Designing a minibinder against a SEL1-like repeat protein

How do you hold on to a patch of helices where oily side chains sit right beside charged and polar ones? That is the problem posed by this site on a SEL1-like repeat protein from Bradyrhizobium. A binder has to cover the nonpolar surface while accommodating neighbors that are comfortable in water.

The target sequence, which may be one domain of the protein: MPAIRLFRPLAETGNAKAQHLVGVMYRKGQGVARNSARAFMWLSLAARRGDARAKAELQQVSQAMSPQEISQAGEMVQTCEASNYRACEY

The starting design, a 75-residue minibinder: SEARRLVATVIGAVRMVESLGFSERTRRAARRARREFLRAARRFRASGEGPRAMRRLRRFFRRTQLAIIDLILND

Folding the sequences together gives this model.
Amino acid sequence: MPAIRLFRPLAETGNAKAQHLVGVMYRKGQGVARNSARAFMWLSLAARRGDARAKAELQQVSQAMSPQEISQAGEMVQTCEASNYRACEY
Amino acid sequence: SEARRLVATVIGAVRMVESLGFSERTRRAARRARREFLRAARRFRASGEGPRAMRRLRRFFRRTQLAIIDLILND
């Protein structure tokens, strides 16, 4: 079982700690291929729910992203929230 | 079955903790959390596997999963 599948369902219920962990997994490539846009998206969701450590990590991730990548990841955040976390990794 | 999937998820989460270089304190705590969840899964199977027992197992699974997440994030 790929490690991301252990935690992503909980993140998709809106759980901020799980969103934080999934974002870290994408940032570091832990149990899933590294993906900065998805890391940005999941960390943004956790930060919006008050996770201060996720906010700090989001700043680190964004420093390594182009403006185009950040814009795309911002659209992913909007799509994910609008779908109540049902459309987060499209 | 759902209970089998939850057990596999907890086992996999602890294997991840053990494989990724976390502290021994974190690894021990994750193994304890696994032991407690596996005990609950055995009680569920012995209980006749009814809907109320399944709801209790799901609740404990969520608590177990959150505890492991906390261990990882705070290592």

None of these binders has been made or tested, so every structure and binding effect here is computed.

At the start, the binder's helix 1 lies against the target's Leu6, Phe7, Met25 and Gln30. Helix 3 also meets Leu6 and Phe7, then runs past Leu10, Lys17, Ala18, His20 and Leu21 to Arg53. Each step makes one swap in the binder and is compared with the incumbent, the best design so far.

Step 1. Owing to M16F, the modelled complex strengthens greatly. In helix 1, the binder's Met16 rests against the target's Phe7 and Met25. Phe16 keeps both and adds Ala3 and Gln30, although the binder's Gln65 loses touch with Phe7. A broad, rigid ring probably covers this patch more fully than a flexible chain does. The variant becomes the incumbent.

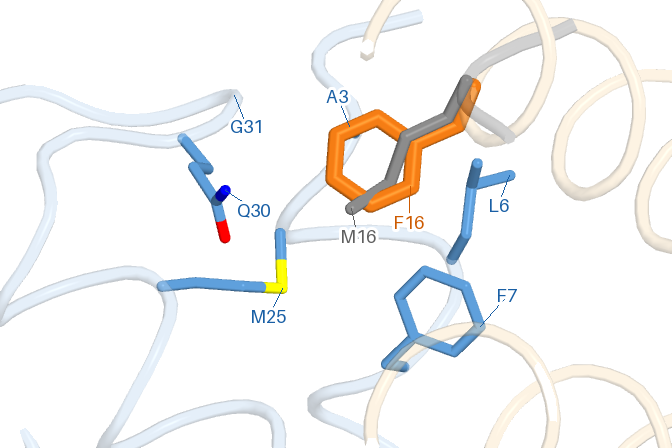
M16F near the target's Ala3, Phe7, Met25 and Gln30, with the old side chain gray, the new one orange and target residues blue. These views use one predicted model apiece and draw its polar contacts as dashes; the text follows the consensus of the predictions, so the two can differ.

Step 2. Grafting L73E onto the incumbent sharply loosens its predicted grip. Leu73, near the end of helix 3, lies against the target's His20 and Leu21 while its backbone hydrogen-bonds to Arg53. With glutamate, no reliable bound structure emerges. Positive residues are nearby, but trading a hydrocarbon for a charge beside Leu21 seems too costly.

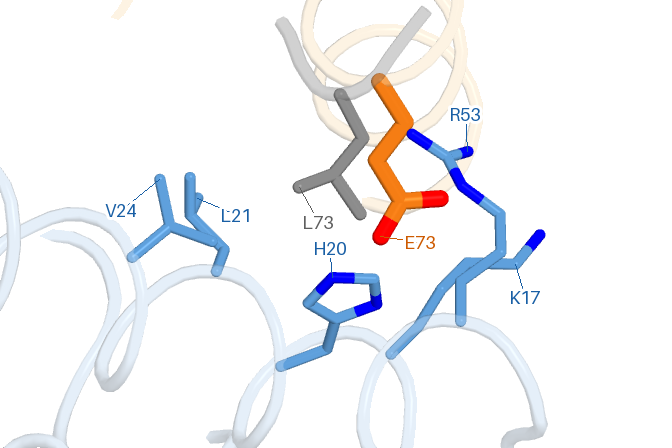
L73E laid onto the earlier design's pose, near the target's His20, Leu21 and Arg53.

Step 3. A13D is worth a look, because it badly impairs predicted binding. Ala13 in helix 1 sets its methyl group against the target's Phe7, and the aspartate variant has no trustworthy pose. A carboxylate here would likely have to shed water and get little back from the ring.

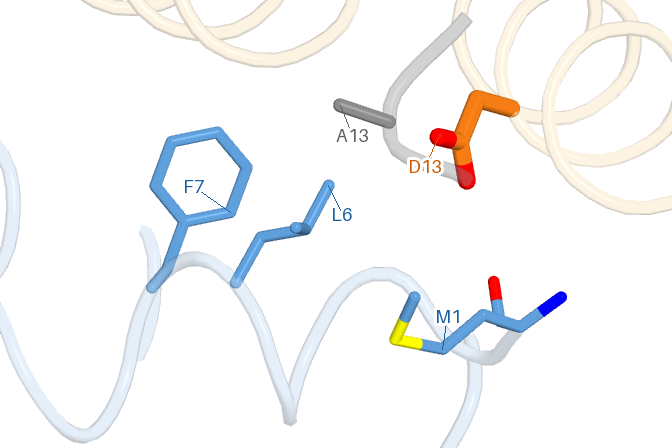
A13D beside the target's Leu6 and Phe7.

Step 4. With I72V, the computed complex becomes much weaker. Both isoleucine and valine at this helix 3 position contact the target's Leu21, so the contacts alone don't explain the drop. Valine is one carbon shorter and may fit less snugly.

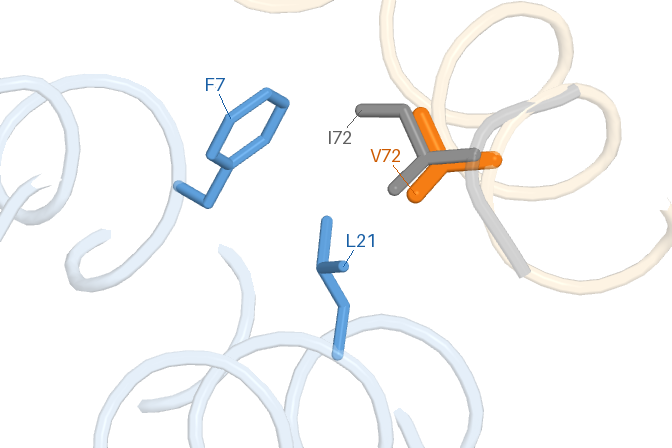
I72V with the target's Phe7 and Leu21.

Step 5. Putting L73S into the incumbent greatly loosens its expected hold. The leucine that covers the target's His20 and Leu21 gives way to a small polar side chain, and the binder can no longer be placed with confidence. Serine is uncharged, which suggests that lost nonpolar bulk is enough to cause trouble here.

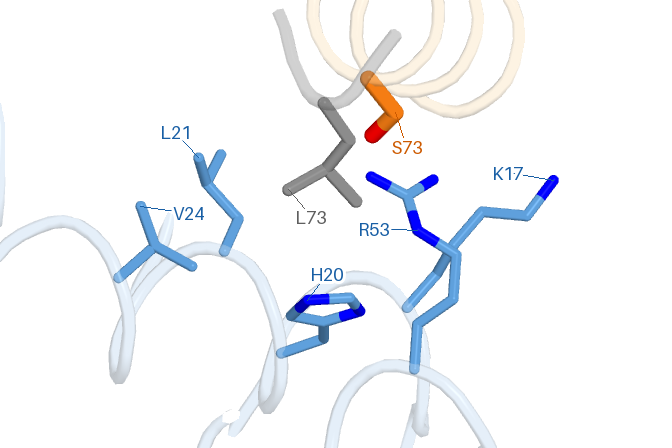
L73S overlaid on the earlier design's pose, with the target's His20, Leu21 and Arg53.

Step 6. A13G deserves attention, because it severely impairs modelled binding. Glycine gives up alanine's contact with the target's Phe7 and only grazes Leu6. Elsewhere, the binder's Thr9 gains the target's Arg5, and its Phe61 and Gln65 settle against Leu6, without making up the loss. The missing methyl probably matters both for packing and for keeping the helix firm.

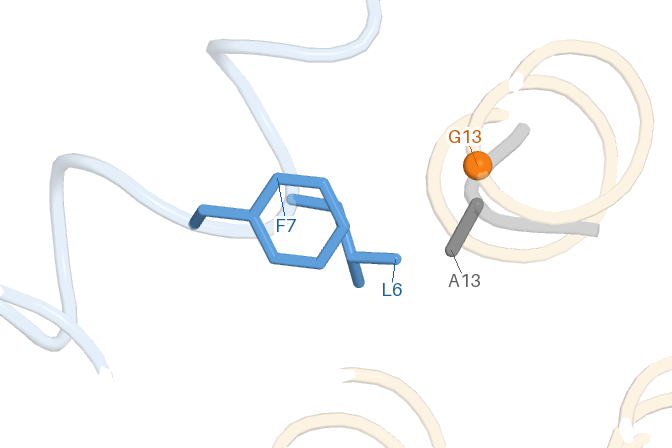
A13G next to the target's Leu6 and Phe7.

Step 7. Owing to Q65S, the predicted complex weakens considerably. Gln65 in helix 3 hydrogen-bonds to the backbone of the target's Leu6 and leans on Leu10. Serine loses the bond and just brushes Leu10, apparently too short to span the gap.

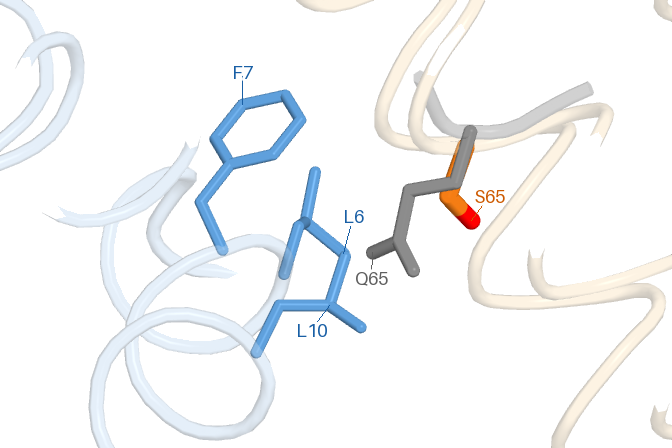
Q65S facing the target's Leu6, Phe7 and Leu10.

Step 8. Grafting L73N onto the incumbent leaves its computed grip far looser. Asn73 keeps leucine's contact with the target's His20 and the backbone bond to Arg53, and adds hydrogen bonds to His20 and the backbone of Lys17. But it lets go of Leu21. Together with glutamate and serine, this suggests that nonpolar cover for Leu21 counts for more than extra hydrogen bonds.

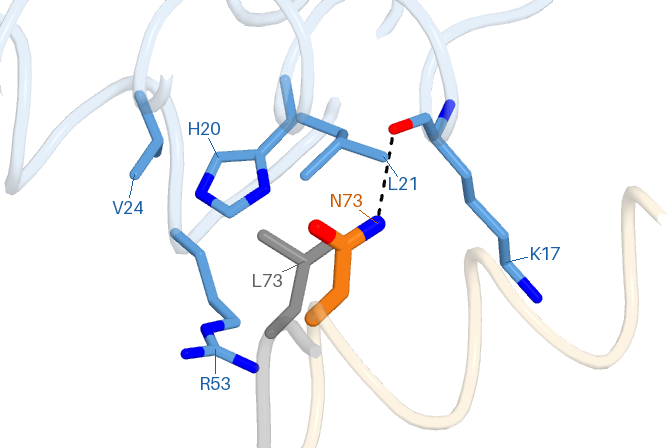
L73N among the target's Lys17, His20, Leu21 and Arg53.

Step 9. N74H is worth a look, because it hardly moves predicted binding. Asn74, at the tip of helix 3, hydrogen-bonds to the target's Arg53. Histidine keeps that bond and also lies against the arginine, with no clear benefit. Either polar side chain seems to serve, and the incumbent keeps Asn74.

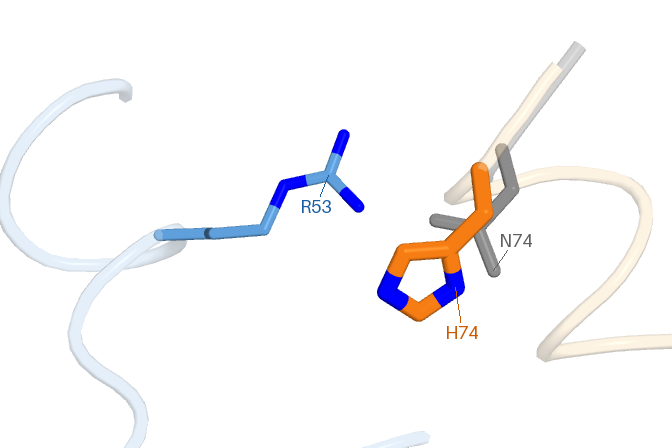
N74H alongside the target's Arg53.

Step 10. As a result of Q65Y, the modelled complex weakens drastically. Where glutamine reaches the target's Leu6 backbone and Leu10, tyrosine yields no dependable pose. If serine is too short for this space, a stiff ring may be too bulky.

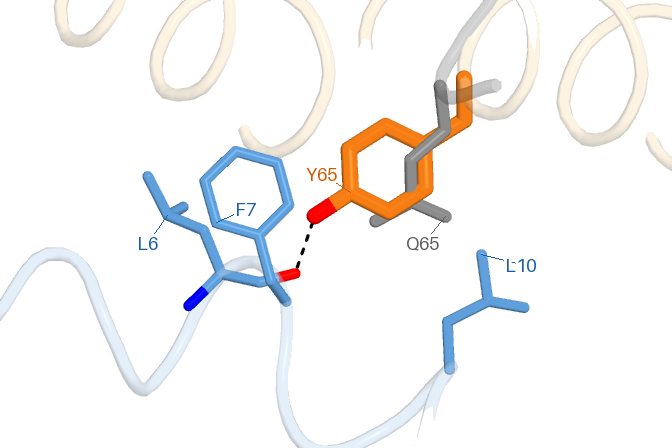
Q65Y with the target's Leu6, Phe7 and Leu10.

Step 11. Adding G12V to the incumbent loosens its predicted grip. Gly12 in helix 1 scarcely meets the target's Leu6. Valine makes a real contact there, but the binder's neighboring Ala13 comes away from Phe7. The added bulk may prop the helix off the surface, trading a valuable contact for a lesser one.

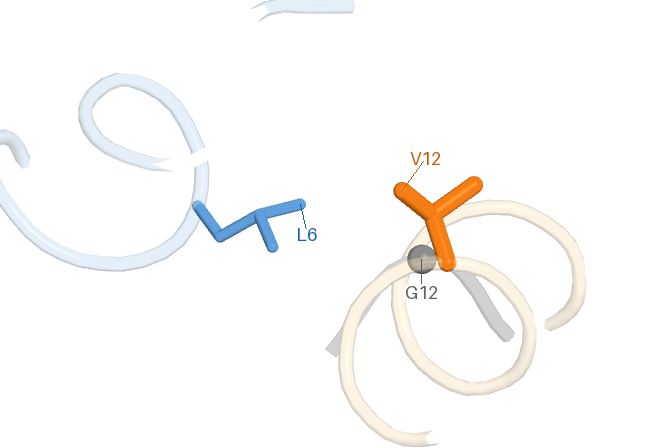
G12V opposite the target's Leu6.

Step 12. L66P merits a look, because it greatly impairs computed binding. Leu66 sits within helix 3, against the target's Leu10, and with proline there is no convincing bound arrangement. Proline cannot donate a backbone hydrogen bond, so it likely distorts a helix that carries much of the interface.

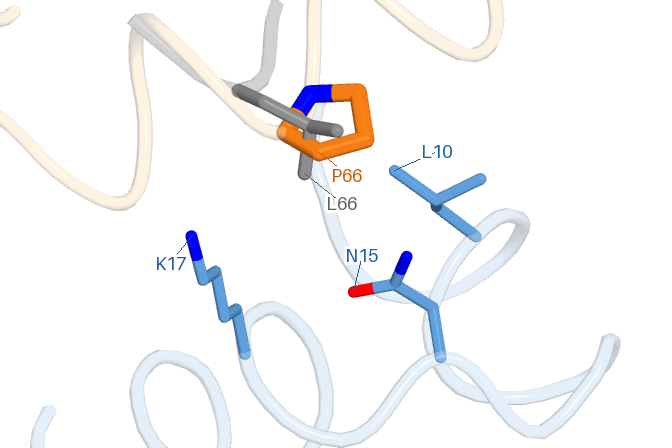
L66P near the target's Leu10, Asn15 and Lys17.

Step 13. Owing to L66F, the complex is expected to weaken, though less severely than with proline. Phenylalanine keeps leucine's contact with the target's Leu10 and extends to Asn15 in a loop. The contacts don't account for the decline, but a large ring may sit awkwardly beside that polar residue.

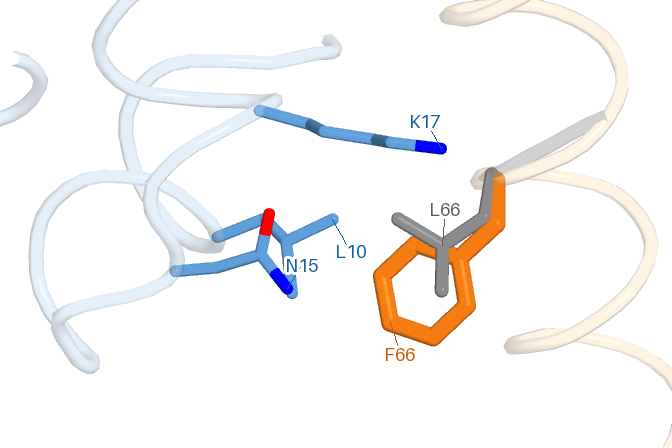
L66F beside the target's Leu10, Asn15 and Lys17.

Step 14. Grafting G50S onto the incumbent leaves its modelled grip about the same. Position 50 lies in a binder loop, and neither glycine nor serine makes lasting contact with the target, which probably explains the indifference. Gly50 stays.

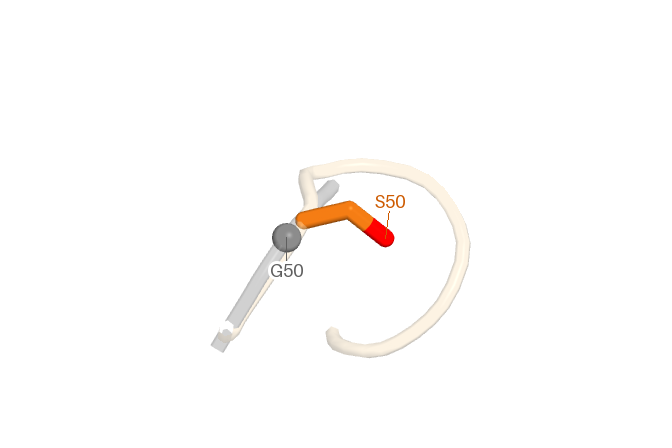
G50S, with no target residue close enough to be drawn.

Step 15. F16V is worth examining, because it sharply impairs predicted binding. The incumbent's Phe16 spans the target's Ala3, Phe7, Met25 and Gln30, whereas the valine variant cannot be positioned reliably. Valine is nonpolar too, but presumably lacks the reach.

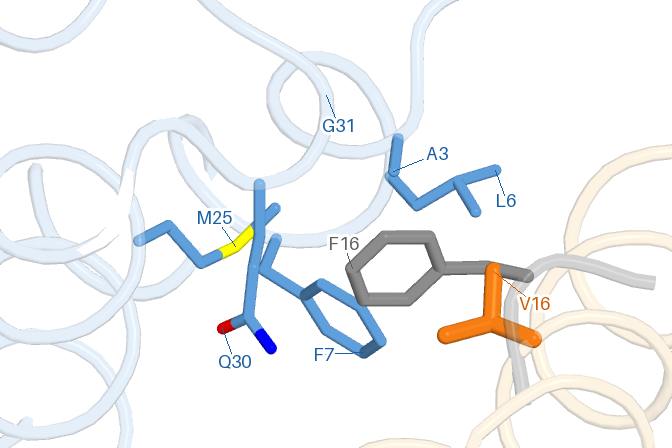
F16V near the target's Ala3, Phe7, Met25 and Gln30.

Step 16. With I69M, the computed complex weakens a great deal. Ile69 is central to helix 3's binding face, touching the target's Phe7, Lys17, Ala18 and Leu21. Methionine produces no credible pose. The two are similar in size, so isoleucine's compact, branched shape is probably what suits this spot.

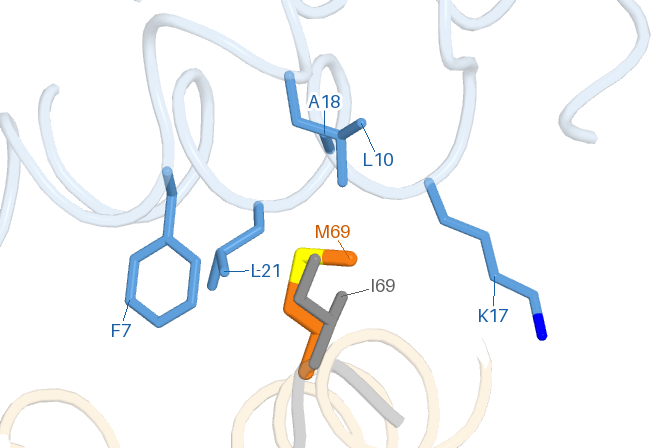
I69M among the target's Phe7, Lys17, Ala18 and Leu21.

Step 17. Putting F16I into the incumbent greatly loosens its expected grip. Phenylalanine's contacts with the target's Ala3, Phe7, Met25 and Gln30 again give way to an uncertain pose. Isoleucine and valine both branch right next to the backbone, while methionine and phenylalanine project farther. That fits a position that needs reach as well as nonpolar character.

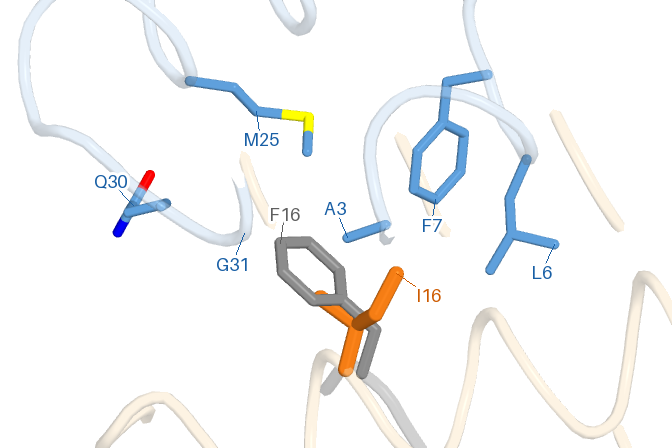
F16I with the target's Ala3, Phe7, Met25 and Gln30.

Step 18. Q65M is worth a look, because it improves predicted binding. Methionine gives up glutamine's hydrogen bond to the target's Leu6 backbone, keeps Leu10 and restores the Phe7 contact lost in step 1. It is longer than serine, slimmer than tyrosine and oilier than glutamine, which plausibly suits a space between two nonpolar residues. This variant, carrying Phe16 and Met65, becomes the incumbent.

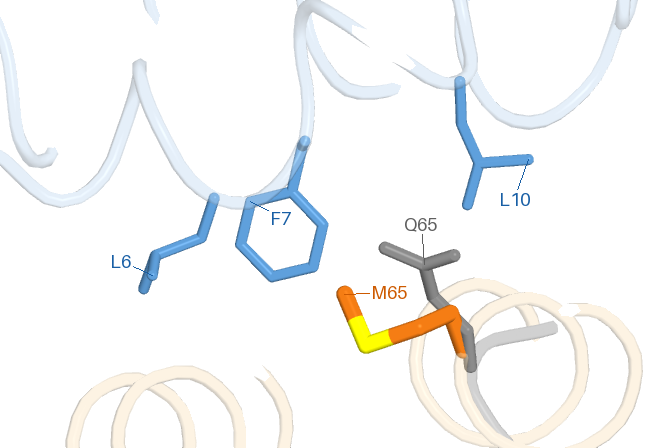
Q65M next to the target's Leu6, Phe7 and Leu10.

Step 19. Owing to L66K, the modelled complex weakens markedly. In the new incumbent, Leu66 only skims the target's Leu10 and Asn15, yet lysine leaves no well-defined pose. Such light contacts don't explain so large an effect. A positive charge may be unwelcome near the target's Lys17, or leucine may help support the binder's own structure.

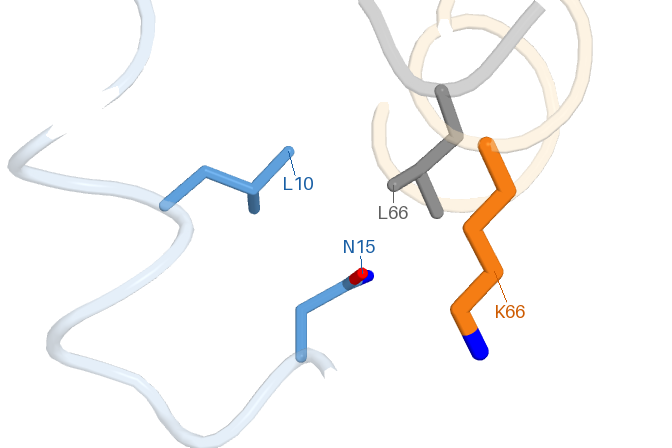
L66K near the target's Leu10 and Asn15.

The best design overall is the one from step 18, combining M16F and Q65M. It is predicted to bind far better than the starting design, and its modelled interface is a confident one.

Its sequence: SEARRLVATVIGAVRFVESLGFSERTRRAARRARREFLRAARRFRASGEGPRAMRRLRRFFRRTMLAIIDLILND

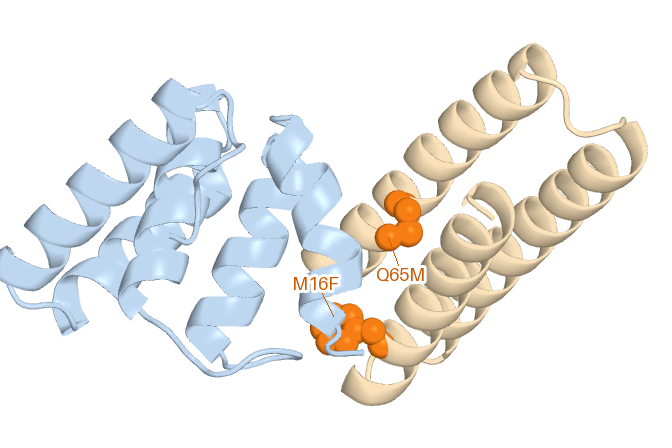
The whole final complex, with the target pale blue, the binder pale orange and the side chains changed by M16F and Q65M as orange spheres.

So what does this target want? The predictions favor closely fitted nonpolar side chains around its Phe7, Leu10 and Leu21. On the binder's helix 1, that means a far-reaching aromatic ring at 16, alanine at 13 and glycine rather than valine at 12. On helix 3, it means a flexible methionine at 65, leucine at 66, isoleucine at 69 and 72, and leucine at 73.

Polar contacts sit toward the end of helix 3, where Asp70 forms a salt bridge with the target's Lys17, and the backbone of Leu73 and either asparagine or histidine at 74 hydrogen-bond to Arg53. Asp70 is never swapped, so its contribution is untested. The same goes for the binder's Thr9, Leu20 and Arg62, which rest on the target's Leu6, Gln30 and Leu10, respectively.

The predictions argue against aspartate or glycine at 13, valine or isoleucine at 16, serine or tyrosine at 65, and proline, lysine or a ring at 66. They also disfavor polar side chains at 73, and even changes as mild as methionine at 69 or valine at 72. Here an added contact or hydrogen bond is no guarantee of a gain, and the models favor the side chain whose shape fits the nonpolar surface across from it.